# A minibinder against a Limnohabitans surface-adhesin protein E-like domain

A leucine flanked by a tryptophan and an aspartate, in a loop rich in acidic residues, marks the binding site. The target is a surface-adhesin protein E-like domain-containing protein from unclassified Limnohabitans, and the binder is a helical minibinder of 89 residues. All structures and binding effects here are computed, and none is measured.

Target sequence: MNLFKTSTMALIACAALSAVPSMANPKWEAVVLNDQGMFYIDANSIATEPGRKVVWSAIDYKKPQTTTEGQTYLSAQTQLLINCKAQMARVMHQTYFSGAMLTGKVVTRQGMLHDWLDIDPTSAVKKIARRVC

Starting binder: MKLTEKKLRKGFIKIVREIFRPRLIKEKFGGSEKKADFFFDDLEELFESISPENKKKFYKKYGKDIEKGKYSALPKIADFIMDAALLKQ

This is the structural model for those sequences.
Amino acid sequence: MNLFKTSTMALIACAALSAVPSMANPKWEAVVLNDQGMFYIDANSIATEPGRKVVWSAIDYKKPQTTTEGQTYLSAQTQLLINCKAQMARVMHQTYFSGAMLTGKVVTRQGMLHDWLDIDPTSAVKKIARRVC
Amino acid sequence: MKLTEKKLRKGFIKIVREIFRPRLIKEKFGGSEKKADFFFDDLEELFESISPENKKKFYKKYGKDIEKGKYSALPKIADFIMDAALLKQ
């Protein structure tokens, strides 16, 4: 099941009213705190598809962030597809929030490419991969 | 522009700015050089942060489009860099 960012809770709830429980009741689990902020995954969103894991992640930033269009955000929610064997990921959806902890005004990141890219060995996403792979 | 491996390693992202800035100013930012330079400054900072492995993938995937000045590739170029930067955080 693929999760889409602009109504992640609503999309998952709609898809899961009878069959997909993970995103109707997110279980945000802290994975790592680094210089950027606290990184979480929704443990109920972890799913296995052929050749990959699907997981929703979030970051609660230590400092305000700015989009390339100049908008400020304090947290973000991201859907990741992770190829555990190759240690690569695809960014499928990303939603920015003006408030901390996924609160406030929503800005959807435009122009995600959805390519398979290498996960940096020192990154928070690497820690996410270790948790879900 | 003819891109060599050596030129790509020394300042590839700055070549992206040189090729695409004039058209981006006109088409996206209403003539504002300031908005365009903010965009490229931010994109260059992100590019410098990504892993060497993803820089190599970037060069392999977009080098030809940049060499040809293919403006339609710029959104994909920006998206690649932003996704790769996320995977470095």

That leucine, target L117, meets binder N54 from helix 4 and binder F80 and L87 from helix 5. Nearby, binder K57 and K61 form salt bridges with target D118 and D115, while helix 3 lies against target T66 and T68. Each mutant is made from, and compared with, the best design so far, called the incumbent.

## Helices 4 and 5 along target R109 to L117

M82E changes a helix 5 methionine that rests against target R109. The predicted outlook for binding is negative, and the starting design stays in place. The mutant cannot be placed reliably on the target, so its contacts are unknown. Although glutamate could in principle pair with arginine, methionine may be more useful as a nonpolar partner for the arginine's long side chain.

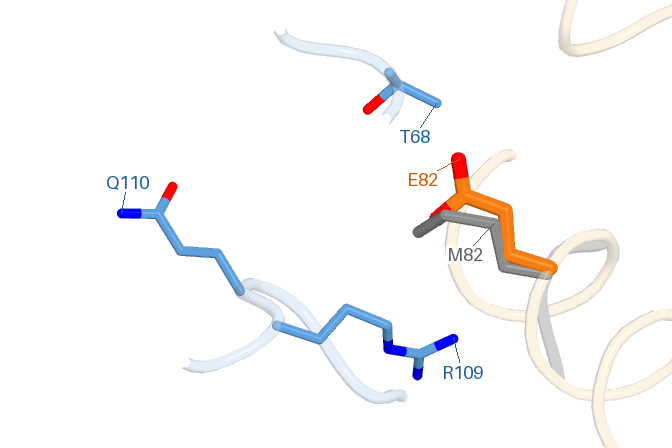
M82E overlaid on the incumbent's pose, with the old side chain in gray, the new one in orange and target T68, R109 and Q110 in blue. Here and below, any dashes link polar atoms that lie close in one sampled model; the text goes by what most predictions agree on, which may be fewer bonds.

A84V enlarges a helix 5 alanine that only grazes target L117. The mutant's affinity is estimated to be lower than the incumbent's, and the change is dropped. No dependable bound structure emerges. Valine is bulkier than alanine and branches next to the backbone, so it may crowd its neighbors or destabilize the helix.

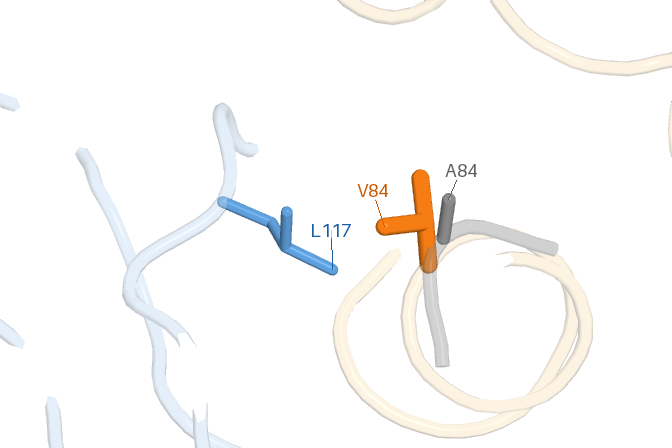
A84V overlaid on the incumbent's pose, beside target L117.

Y62F removes the hydroxyl from a helix 4 tyrosine in marginal contact with target L113 and D115. In the predicted ranking, this mutant outperforms the incumbent and takes its place. F62 settles against L113, which suggests that a wholly nonpolar ring suits this leucine better than one with a polar tip.

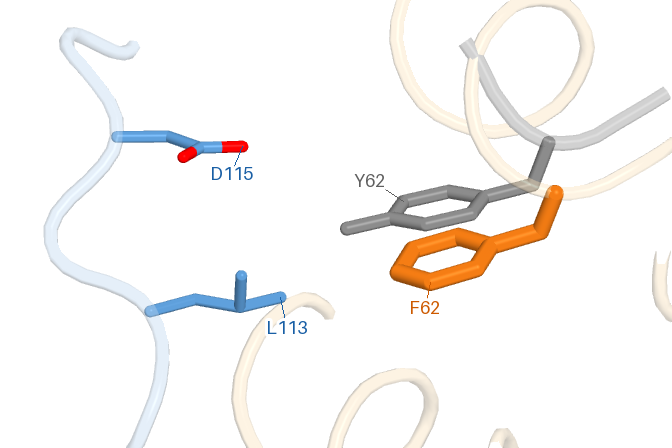
Y62F with target L113 and D115.

M82E is next made in the Y62F background, where the methionine still lies against target R109. By the model's reckoning, the mutant is a much weaker binder than the incumbent, so M82 stays. Its position on the target is again unresolved. The agreement between backgrounds suggests that a negative charge is a poor substitute for methionine's nonpolar bulk here.

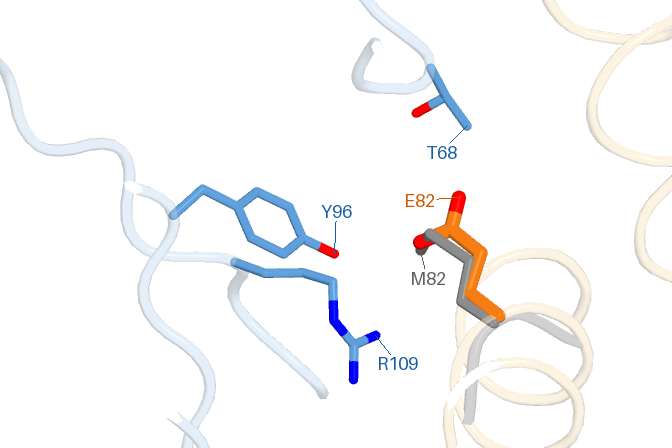
M82E overlaid on the Y62F design's pose, near target T68, Y96 and R109.

D83S replaces a helix 5 aspartate that touches target V91 and forms a salt bridge with target R109. Binding is tentatively predicted to be about unchanged, and the incumbent keeps D83. Serine preserves the V91 contact but gives up the salt bridge. That charge pair therefore seems to add little, as is common when water competes for both partners.

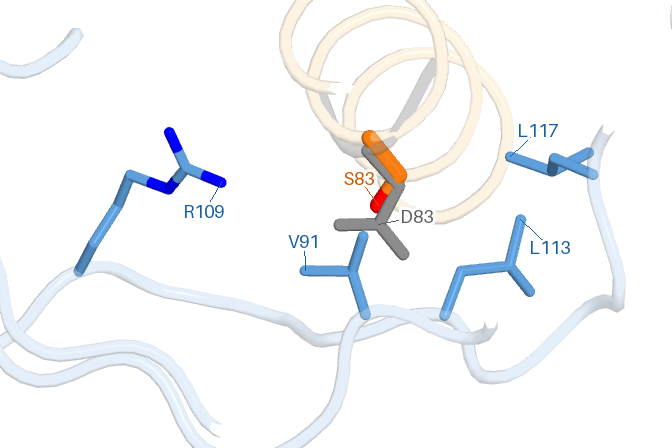
D83S with target V91, R109, L113 and L117.

A84G strips the methyl group from the helix 5 alanine at the edge of target L117. Computed affinity goes sharply down, and the change is discarded. The model finds no trustworthy binding arrangement. Glycine and valine both favor helices less than alanine does, so support for helix 5 could explain both results better than the faint L117 contact.

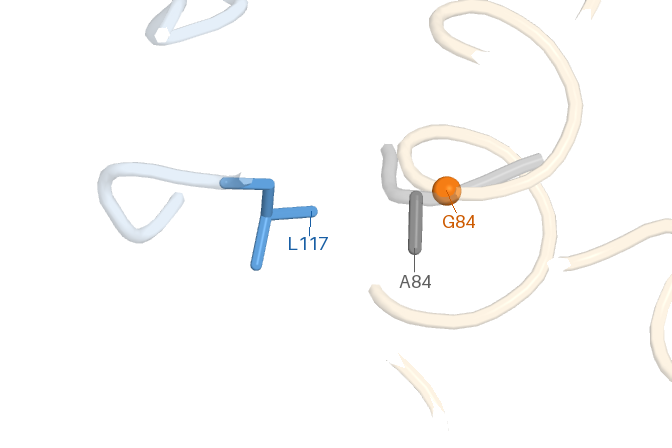
A84G beside target L117.

D83E lengthens by one carbon the binder aspartate that meets target V91 and R109. The outlook for binding is unfavorable in the model, and D83 remains. Glutamate keeps V91, reaches target M112 and hydrogen bonds to the backbone of target L113, but loses the salt bridge. Since serine loses that bridge with no evident penalty, the extra length is the likelier problem.

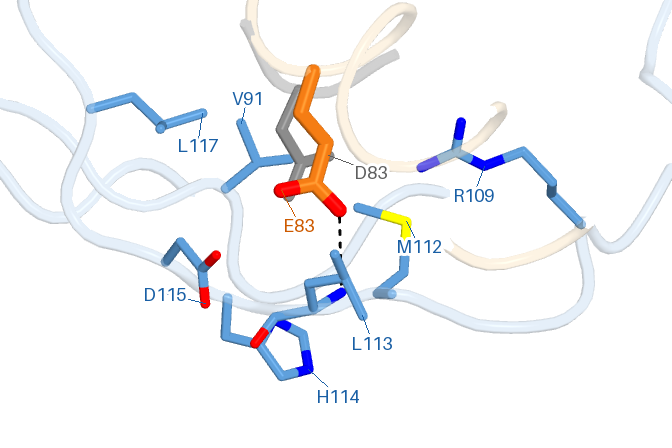
D83E among target V91, R109, M112, L113 and neighboring loop residues.

## The binder's C-terminal end

Q89S shortens the binder's terminal residue, which lies against target Q36 and shares a backbone hydrogen bond with target A124. Estimated affinity falls below that of the incumbent, which retains Q89. Serine keeps the backbone bond but no longer contacts Q36. The reach of the glutamine side chain thus appears to matter, even at the end of the chain.

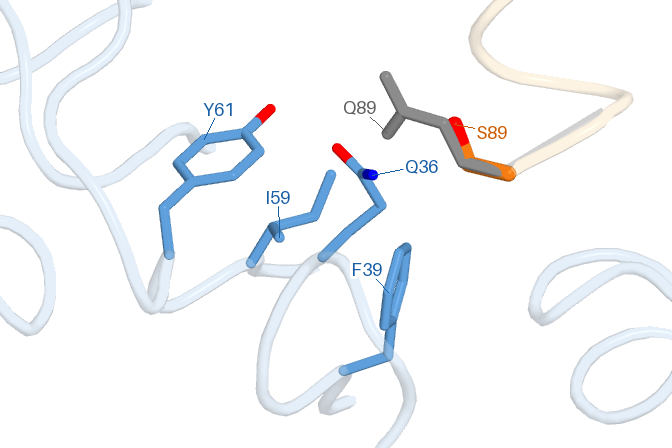
Q89S with target Q36, F39, I59 and Y61.

L87V alters a helix 5 leucine that nestles among target A89, L117 and V125, while its backbone hydrogen bonds to target D120 and S123. The mutant is predicted to underperform the incumbent by a wide margin and is set aside. It has no reliable docked structure. Valine is probably too short to fill this hydrophobic patch, and its branching may disturb the backbone bonds.

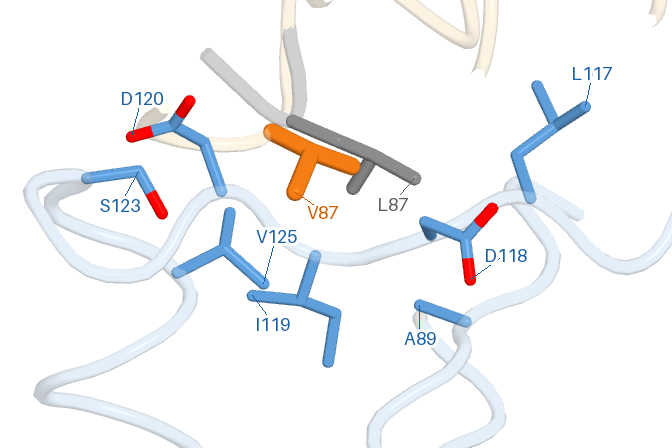
L87V overlaid on the incumbent's pose, with target residues including A89, L117, D120, S123 and V125.

L87N puts a polar amide in place of the same leucine, between target A89, L117 and V125. The model rates this mutant a far weaker binder than the incumbent, and L87 is kept. Its contacts cannot be assigned with confidence. Asparagine roughly resembles leucine in shape but is costly to bury, so the two mutants together suggest a need for both reach and nonpolar character.

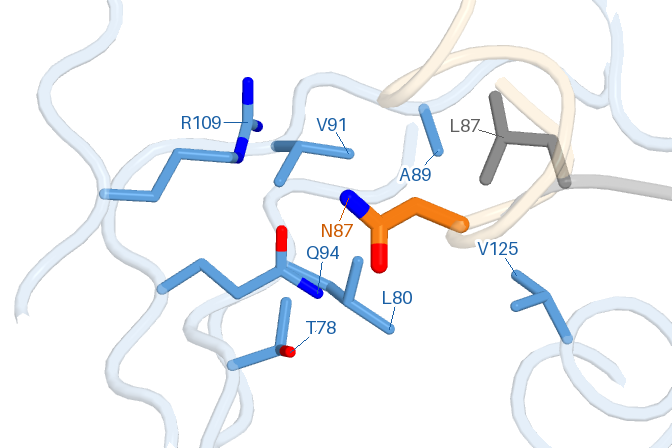
L87N overlaid on the incumbent's pose, with target residues including T78, L80, A89, V91 and V125.

## Nonpolar contacts at target T66, T68 and V91

F38Y adds a hydroxyl to the helix 3 phenylalanine that sits on target T66. Binding is provisionally predicted to be greatly reduced, and the incumbent stands. No convincing complex is obtained, so the contacts offer no explanation. The hydroxyl may lack room or a hydrogen-bond partner, either at the interface or within the binder.

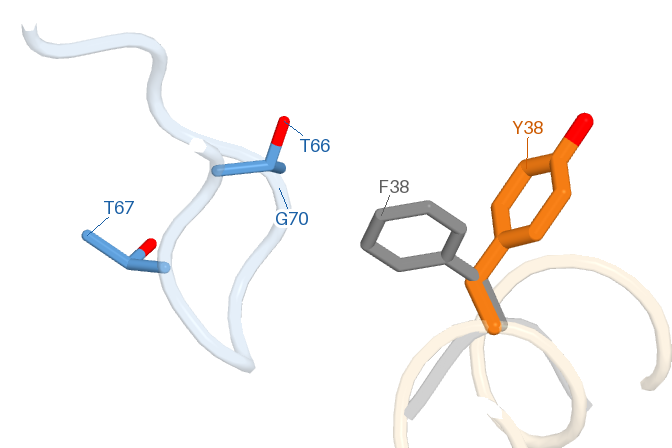
F38Y overlaid on the incumbent's pose, near target T66, T67 and G70.

L86K introduces a positive charge at a helix 5 leucine that covers target V91. The calculation flags a steep drop in affinity, and the change is not kept. The mutant's binding mode is uncertain. Valine offers nothing to offset a charge, and the nearby target R109 could also repel the lysine.

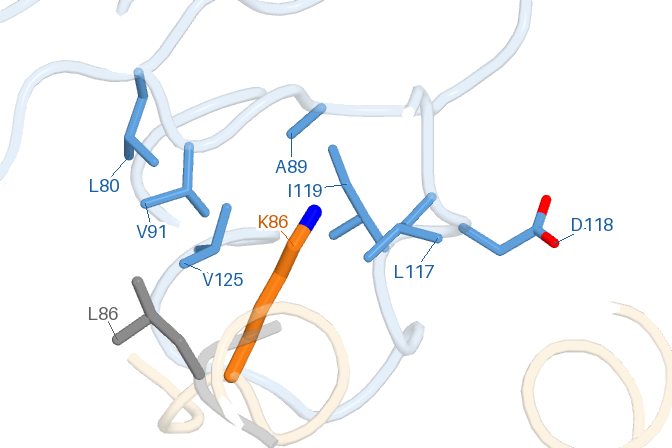
L86K overlaid on the incumbent's pose, with target residues including A89, V91, L117 and V125.

F39Y adds a hydroxyl to the helix 3 phenylalanine that leans on target T68. The predicted effect on binding is negative, so F39 stays. Tyrosine still contacts T68. Elsewhere, binder F80 gains contact with target L113, while binder D79 loses a hydrogen bond to the backbone of target M112. These shifts in helix 5 suggest that the hydroxyl alters how the whole binder sits.

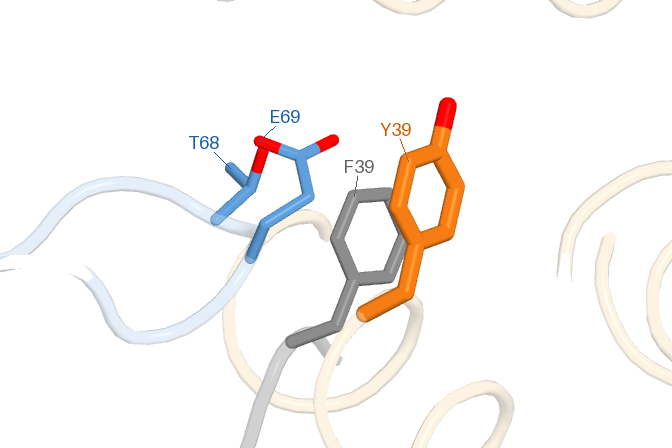
F39Y with target T68 and E69.

## Side chains facing target D118, V91 and T68

E53K reverses the charge of a helix 4 glutamate that lies against target D118. The mutant's affinity is estimated to be higher than the incumbent's, and E53K is carried forward with Y62F. Lysine also touches D118, though without a salt bridge, and binder F38 gains contact with target G70. Relief of the repulsion between two neighboring acids is a plausible reason for the gain.

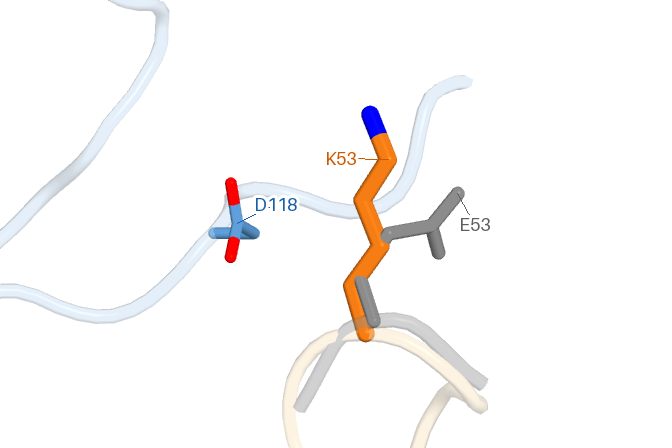
E53K beside target D118.

D83M places a long nonpolar side chain at the helix 5 aspartate, which in this incumbent touches target V91 and hydrogen bonds to target Q110. The mutant ranks far below the incumbent in predicted binding and is dropped. Methionine contacts target V91 and Q94 without the Q110 bond, and binder F38 loses touch with target T68 and G70. As with glutamate, a longer side chain seems to fit poorly, here perhaps shifting helix 3 on the target.

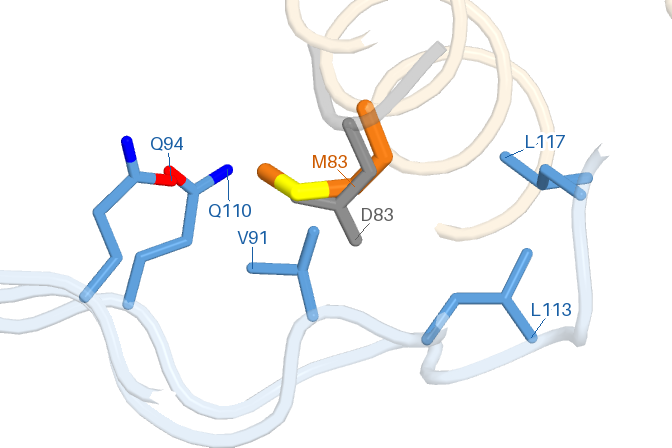
D83M with target V91, Q94, Q110, L113 and L117.

D42E extends a helix 3 aspartate that rests on target T68. By the model's estimate, the mutant is a stronger binder than the incumbent, and D42E joins Y62F and E53K. Glutamate touches the same threonine, so the contacts do not explain the gain. Its longer reach or its greater tendency to form helices may contribute.

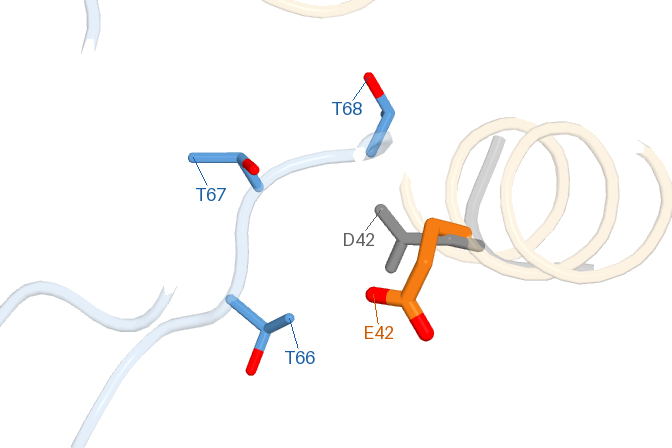
D42E with target T66, T67 and T68.

F39Q exchanges the helix 3 ring on target T68 for a flexible polar side chain. Binding is expected to be much reduced, and the incumbent keeps F39. Glutamine only brushes T68, binder F38 loses its contacts with target T68 and G70, and binder K28 no longer rests against target E69. Taken with F39Y, this suggests that a wholly nonpolar ring helps seat this side of the binder.

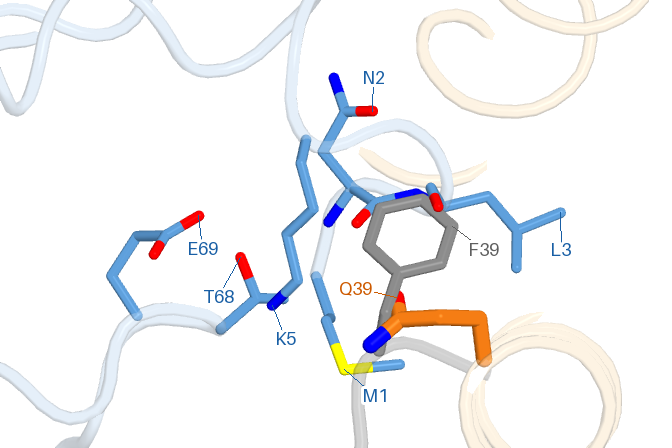
F39Q with target T68 and E69 and the target's N-terminal M1, N2, L3 and K5.

## The assembled interface

The best design of the series carries D42E/E53K/Y62F. Its predicted binding is far better than that of the starting design, and its interface is modelled with confidence.

Final binder: MKLTEKKLRKGFIKIVREIFRPRLIKEKFGGSEKKADFFFDELEELFESISPKNKKKFYKKFGKDIEKGKYSALPKIADFIMDAALLKQ

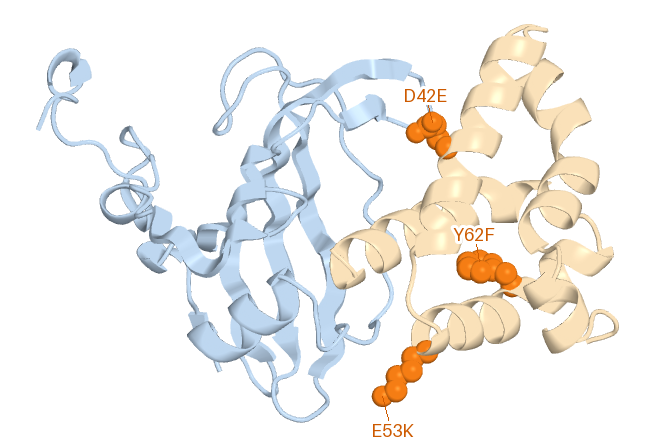
The final complex, with the target in pale blue, the binder in pale orange and the side chains changed by D42E/E53K/Y62F as orange spheres.

The predictions favor a binder with nonpolar contacts in two regions. On helix 5, L87 fills the patch formed by target A89, L117 and V125, and L86 covers target V91. A shorter or polar residue at 87, or lysine at 86, carries a large predicted cost. On helix 3, F38 and F39 cover target T66, T68 and G70. Phenylalanine is preferred to tyrosine at both, and strongly to glutamine at 39. Beside them, binder position 42 does better with glutamate than with aspartate.

Along the target's acidic loop, the predictions favor positive charge on helix 4. Binder K57 and K61 pair with target D118 and D115, although neither lysine is varied here, and lysine is preferred to glutamate at binder position 53. Phenylalanine is favored over tyrosine at binder position 62, and methionine over glutamate at 82. Neither is a clear contact in the final complex, so their effects may be partly indirect.

Elsewhere on the binder, the predictions favor a short side chain at 83, either aspartate or serine, along with alanine at 84 and a glutamine at 89 that reaches target Q36. The changes to avoid are those that lengthen residue 83, put a poor helix former at 84, or bring polar groups into the leucine and phenylalanine contacts that carry the modelled interface.